Student: One residue stands out at this site, a tryptophan on a loop near the end of the target, a bacterial HEAT repeat-containing protein.

The target sequence is: METAAIHEHVLRFQSPSSLEHEDVWQKLKPLGALVVPHFLEAYPKFRQARARVSLLFYATGFARISEEAFQLGVLGCKDRASLVRYRACGLLAYSLRPDALPTLHDLLTHTDKKTVEDAVAAMDAIRSGNYHYFIDRSHSGKTFWEVNRGDIPR

The starting minibinder, 68 residues long, is: SKFEELLSYVQRKEPTSPARIVHLFIRLLLADSDDDDSEEVFNALTSLESKAFGKTAEETLAIVKAFE

Here is the predicted structure of the unmutated complex.
């Protein structure tokens, strides 16, 4: 698939149609991490939080192998929408990268309590080296987060 | 219903993760919303994800069905 076609498909995430959204993802999924630079380029153009949330959601699985996915997570932490900030914190937690910690630290003064809690959990996950802690915030050992196939031991 | 629409997506595609099932359902909720940053939809997302983490795809679909 050519670069112009990839860009065109990514823009379709803005569609209000759930069928079109899913159709777009099925076409982009085979590209793997190659899709992520296009997500990063599209992010500032997407006016609707639901479209930006999809970019963060689908980029999360690439957070350890794509610098652009990591950068998208950093941008998403500054988003005006709480859903985008939540997904961004999750992406950074999944990356397990300590250089996400300054961005997450800046969220600790956010007026939205949910955003502060999400940032604390992401920092905990990174510092612990265990991305499940973004979800399993009590460290119970009973809650597992599967982002990519094979993330959960069988 | 939104759950039945979700089932048609899940059944037509390769096995999907619990997180993606929740994401697809949230997208269906957002399609009906006039508010791009709806607190109702955010609360739905976090509630469903907290219940679905560590569950199978089948268990997650049941959780989503019960939510609706």
């Amino acid at each position: 698939m050519e670069t112009a076609a990839i860009h065109e498909h990514v823009l379709r995430f803005q569609s209000p149609s759930s069928l079109e959204h899913e159709d777009v993802w099925q076409k982009l999924k085979p590209l793997g991490a190659l899709v992520v630079p296009h997500f990063l380029e599209a992010y500032p153009k997407f006016r609707q939080a639901r479209a930006r949330v999809s970019l963060l959601f689908y980029a999360t699985g690439f957070a350890r192998i794509s610098e652009e996915a990591f950068q998208l997570g950093v941008l998403g932490c500054k988003d005006r929408a709480s859903l985008v900030r939540y997904r961004a914190c999750g992406l950074l937690a999944y990356s397990l990268r300590p250089d996400a910690l300054p961005t997450l630290h800046d969220l600790l003064t956010h007026t939205d309590k949910k955003t502060v809690e999400d940032a604390v959990a992401a920092m905990d996950a990174i510092r612990s080296g265990n991305y499940h802690y973004f979800i399993d915030r009590s460290h119970s050992g009973k809650t597992f987060w599967e982002v990519n196939r094979g993330d959960i031991p069988r | 219903s939104k759950f039945e629409e979700l089932l048609s997506y899940v059944q037509r595609k390769e096995p999907t993760s619990p997180a993606r099932i929740v994401h697809l359902f949230i997208r269906l909720l957002l399609a009906d919303s006039d508010d791009d940053d709806s607190e109702e939809v955010f609360n739905a997302l976090t509630s469903l994800e907290s219940k679905a983490f560590g569950k199978t795809a089948e268990e997650t679909l049941a959780i989503v069905k019960a939510f609706e």

Tutor: That is target Trp145, and most of the remaining site lies on helices. All the structures and binding effects here are computed estimates that experiments would have to confirm. Each mutant is built on and compared with the reference, meaning the best design so far.

Student: With Leu45Asp, in helix 3, does the binder become less sticky toward the target?

Tutor: Yes, it is predicted to be less sticky. The leucine rests against target Leu83, Tyr86 and Arg87, whereas the mutant cannot be placed reliably. Burying a carboxylate there probably costs more than the nearby arginine repays. Leu45 stays.

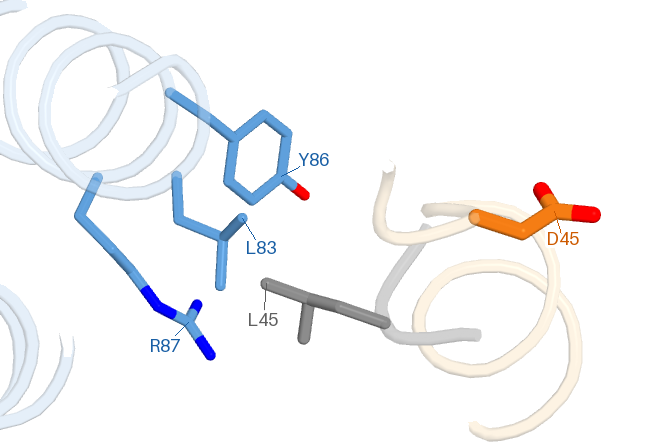
Leu45Asp overlaid on the earlier design's pose, with the old side chain gray, the new one orange, and target Leu83, Tyr86 and Arg87 blue. In every panel, a dashed line is a polar contact in that particular model; the description keeps to bonds found in a majority of the models.

Student: Does His23Phe, in helix 2, compromise binding relative to the reference?

Tutor: No, it is a predicted improvement and becomes the reference. Histidine lies against target Val53, Ser54, Phe57 and Tyr58, hydrogen bonding to the serine. Phenylalanine gives up that bond, keeps those neighbors and adds target His21. A nonpolar ring plausibly suits this largely hydrophobic patch, though contacts also shift elsewhere.

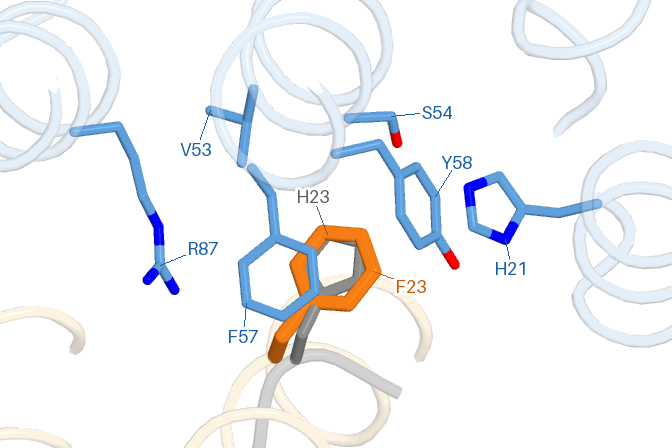
His23Phe among target His21, Val53, Ser54, Phe57 and Tyr58.

Student: In the model, does the loop mutation Phe53Glu tighten or loosen the complex?

Tutor: It loosens the modelled complex greatly, so Phe53 stays. The ring touches target Ile135, and with glutamate no dependable binding arrangement emerges. A charged group is probably a poor partner for that hydrocarbon side chain.

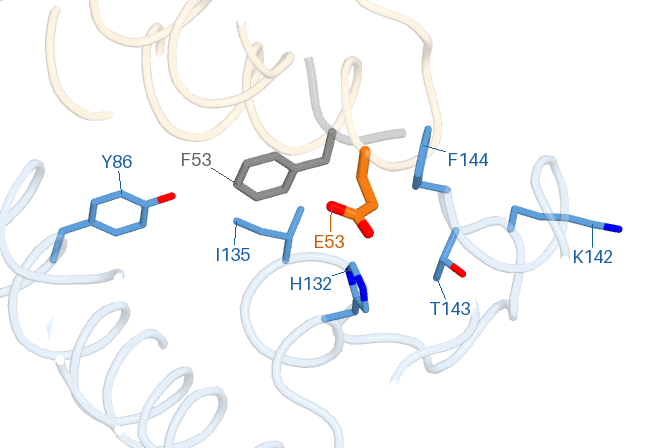
Phe53Glu near target Ile135, Lys142, Thr143 and Phe144.

Student: Does Arg27Lys, in helix 2, disrupt association with the target?

Tutor: Yes, predicted association is badly disrupted, and the reference stands. Arginine hydrogen bonds to target His21 and the backbone of Phe13, Ser15 and Arg50, despite that last residue's like charge. The lysine mutant bonds to target Ser18, His21 and Ser54 instead. Keeping the charge evidently does not preserve the network.

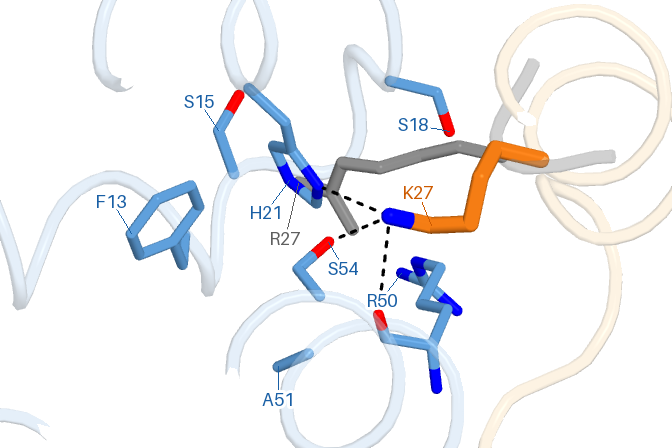
Arg27Lys with target Phe13, Ser15, Ser18, His21, Arg50 and Ser54.

Student: Is Ser33Leu/Glu49Val expected to enhance or reduce affinity?

Tutor: It is expected to reduce it sharply, so neither mutation is kept. Binder Ser33, in a loop, only grazes target Arg50, while Glu49 in helix 3 leans on target Tyr86 and forms a salt bridge with Arg87. The mutant's placement is uncertain. Losing the bridge may matter, but this pair cannot separate the two effects.

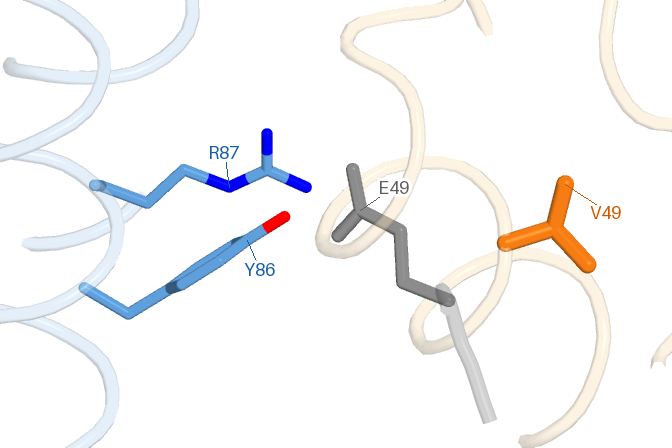
Glu49Val beside target Tyr86 and Arg87.

Student: Does Ala19Tyr/Phe53Trp make the binder less sticky?

Tutor: Yes, less sticky by prediction, and both are dropped. Alanine in helix 2 scarcely reaches target Phe57, whereas tyrosine meets Trp145. The binder's new tryptophan keeps target Ile135 and also meets Trp145. These added contacts do not explain the decline.

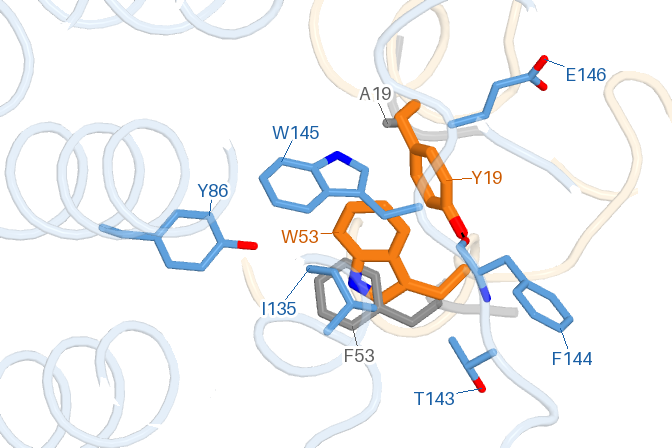
Ala19Tyr/Phe53Trp near target Ile135, Phe144 and Trp145.

Student: Does Phe23Ala/Asn43Ile compromise binding?

Tutor: Yes, predicted binding suffers severely, so the reference holds. Alanine removes the ring facing target Phe57 and Tyr58, and isoleucine cannot make the side-chain hydrogen bonds that Asn43, in binder helix 3, offers target Ser82 and Asp112. No convincing complex emerges, and either loss could be responsible.

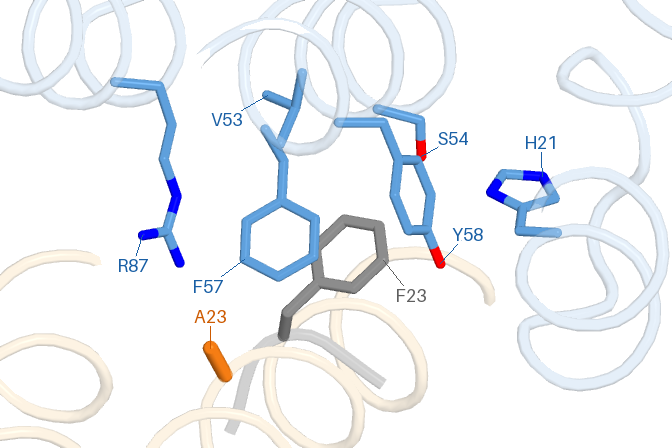
Phe23Ala with target His21, Val53, Ser54, Phe57 and Tyr58.

Student: Does Glu49Ile alone tighten or loosen the modelled complex?

Tutor: It loosens the modelled complex greatly, and Glu49 stays. The mutant has no well-defined position on the target. Isoleucine could in principle cover target Tyr86 but cannot pair with Arg87. Together with the valine result, this suggests that the carboxylate matters.

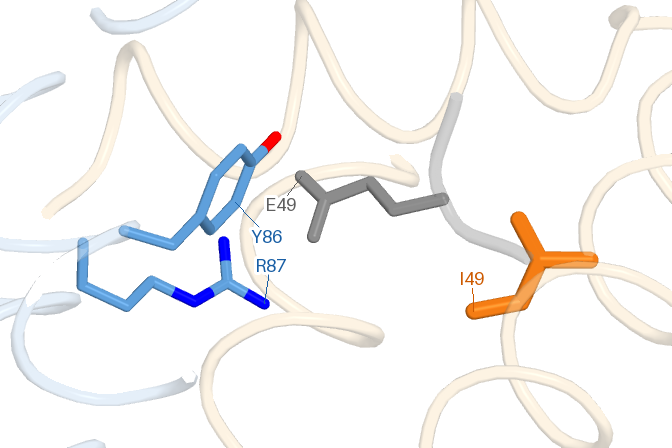
Glu49Ile overlaid on the earlier design's pose, beside target Tyr86 and Arg87.

Student: Does Leu30Tyr/Phe42Tyr disrupt association?

Tutor: No, association is predicted to improve, and both enter the reference. In helix 3, Phe42 contacts target Ala49, Ala81 and Leu83. Tyrosine there lies against target Ser82, Leu83, Tyr86 and Lys114 and hydrogen bonds to Asp118. In helix 2, Tyr30 only brushes target Arg50, which leucine contacted more fully. The new hydrogen bond is a plausible cause, though neither mutation is tested alone.

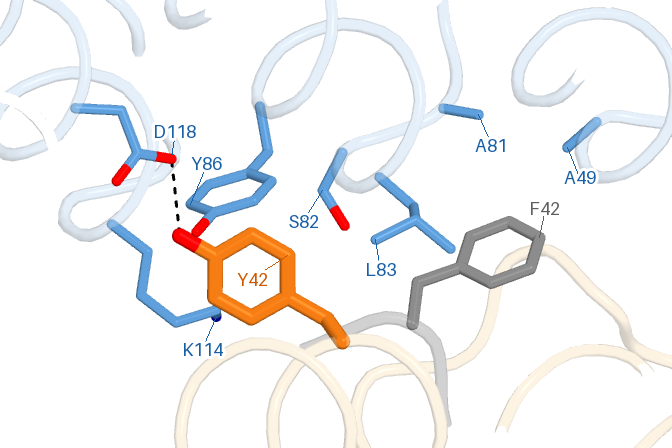
Phe42Tyr among target Ser82, Leu83, Tyr86, Lys114 and Asp118.

Student: Should Leu24Arg/Phe53Tyr enhance or reduce affinity?

Tutor: A large reduction is expected, so neither carries forward. In helix 2, arginine retains leucine's contact with target Glu22 and adds a salt bridge. Binder Tyr53 gains a hydrogen bond to target His132 but loses Asp136 and Lys142. Hydrogen bonds to target Tyr58 and Ser15 also disappear, so the gains may come at the expense of overall fit.

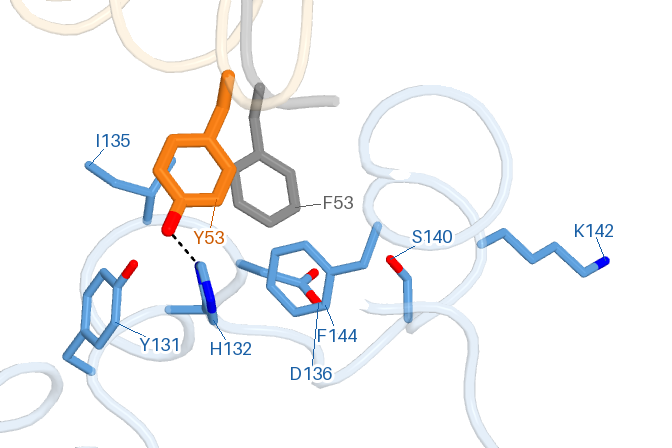
Phe53Tyr with target His132, Ile135, Asp136, Lys142 and Phe144.

Student: With Val10Ile/Leu28Glu, is the binder less sticky?

Tutor: No, it is predicted to be about equally sticky, and the reference is unchanged. Either residue at position 10, in helix 1, touches target Glu22. In helix 2, glutamate turns a glancing contact with target Ser18 into a hydrogen bond, perhaps worth little more than its bonds to water.

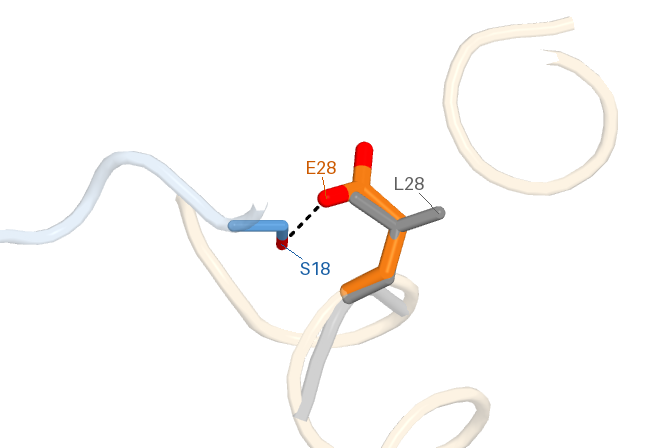
Leu28Glu beside target Ser18.

Student: Does going back with Phe23His compromise binding?

Tutor: No, predicted binding roughly matches the reference, which keeps Phe23. Histidine regains the hydrogen bond to target Ser54 and still meets Phe57 and Tyr58, but loses His21. Phenylalanine's earlier advantage may therefore depend on the surrounding design.

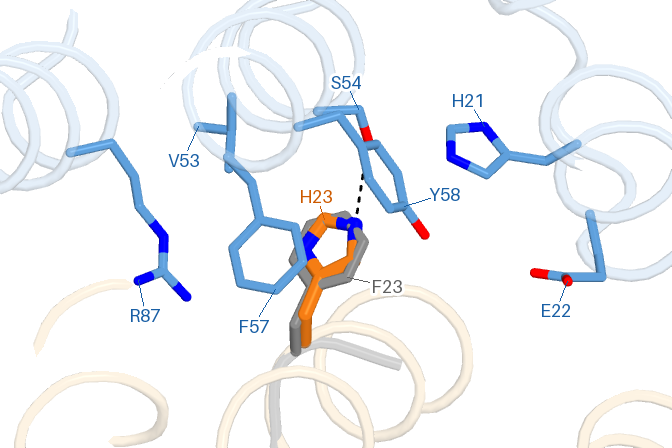
Phe23His among target His21, Ser54, Phe57 and Tyr58.

Student: Does Tyr42Val tighten or loosen the complex?

Tutor: The computed complex is much looser, so Tyr42 stays. Valine still touches target Leu83 and Lys114 but loses Ser82, Tyr86 and the hydrogen bond to Asp118. This position appears to need a ring's reach.

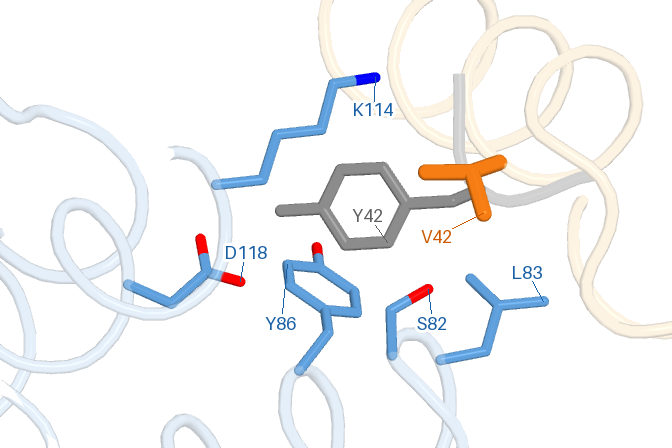
Tyr42Val with target Ser82, Leu83, Tyr86, Lys114 and Asp118.

Student: Does Arg20Thr/Arg27Gly, both in helix 2, disrupt association?

Tutor: No, the prediction is that it promotes association, and this becomes the reference. Arg20 has a salt bridge with target Glu22 and a hydrogen bond to Tyr58, while binder Arg27 bonds to target Ser15 and Ser18. Their replacements hardly reach the target. However, binder Phe23 regains target Val53, and the backbone of binder Leu24 bonds to target Ser18. Removing long cationic side chains may let the helix settle better, a relief that lysine at 27 would not offer. Neither mutation can be credited alone.

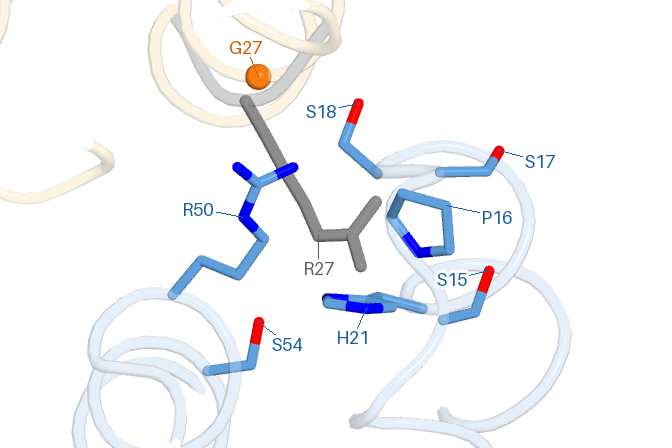
Arg27Gly near target Ser15, Ser18, His21 and Arg50.

Student: Is Val41Glu, in helix 3, expected to enhance or reduce affinity?

Tutor: It is expected to do neither appreciably, so Val41 stays. Valine just skims target Leu83. Glutamate contacts it more fully and forms a salt bridge with target Arg50, but binder Ala31 loses its backbone hydrogen bond to that arginine. The changes may cancel.

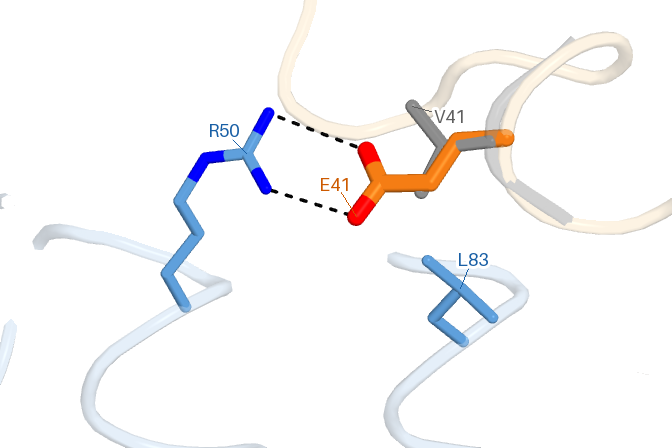
Val41Glu beside target Arg50 and Leu83.

Student: Does Tyr9Gln/Leu28Lys leave the binder less sticky?

Tutor: Yes, the prediction is less sticky, and neither is kept. Tyr9, in helix 1, spans target Leu19, Glu22 and Asp23, hydrogen bonding to the last, while glutamine retains only Leu19. Lysine at 28 gives up leucine's contact with target Leu19 and merely grazes Ser18. Poorer coverage of this target helix is a likely reason.

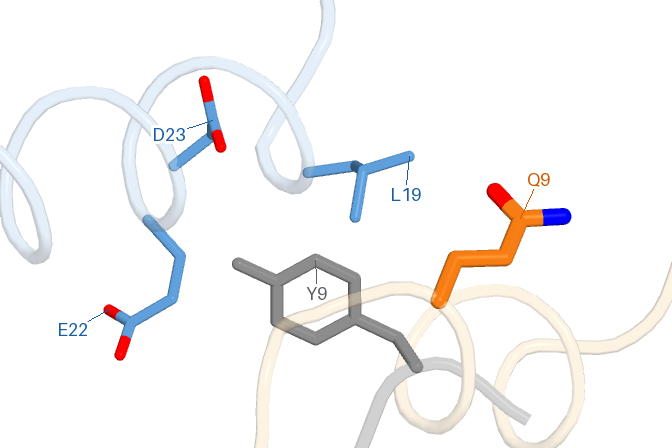
Tyr9Gln with target Leu19, Glu22 and Asp23.

Student: Which design is best overall?

Tutor: The one carrying Arg20Thr/His23Phe/Arg27Gly/Leu30Tyr/Phe42Tyr. It is predicted to bind far better than the start, and its interface is modelled with confidence.

Its sequence is: SKFEELLSYVQRKEPTSPATIVFLFIGLLYADSDDDDSEEVYNALTSLESKAFGKTAEETLAIVKAFE

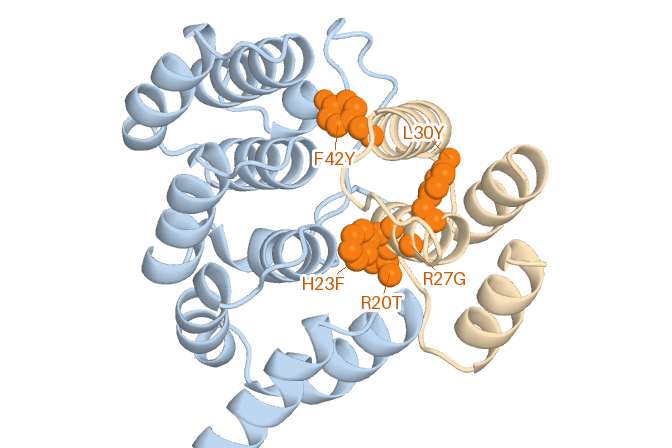
The final complex, with the target pale blue, the binder pale orange, and side chains that differ from the start as orange spheres.

Student: What does this target want from a binder?

Tutor: On binder helix 3, the predictions favor tyrosine at 42 reaching target Asp118, leucine at 45 against target Leu83 and Tyr86, and glutamate at 49 paired with target Arg87. They favor phenylalanine at 53 beside target Ile135 and Trp145, and a ring at 23 against target Phe57 and Tyr58. Paired mutations more tentatively support binder Tyr9 and Leu28 over target Leu19, and small residues at 20 and 27 together.

They disfavor acids at binder positions 45 and 53, branched hydrophobic residues at 49, valine at 42 and lysine at 27. Larger rings at 53 also fare worse, though only tested alongside other mutations. An extra hydrogen bond or salt bridge does not reliably improve predicted binding, so weigh each against what it displaces.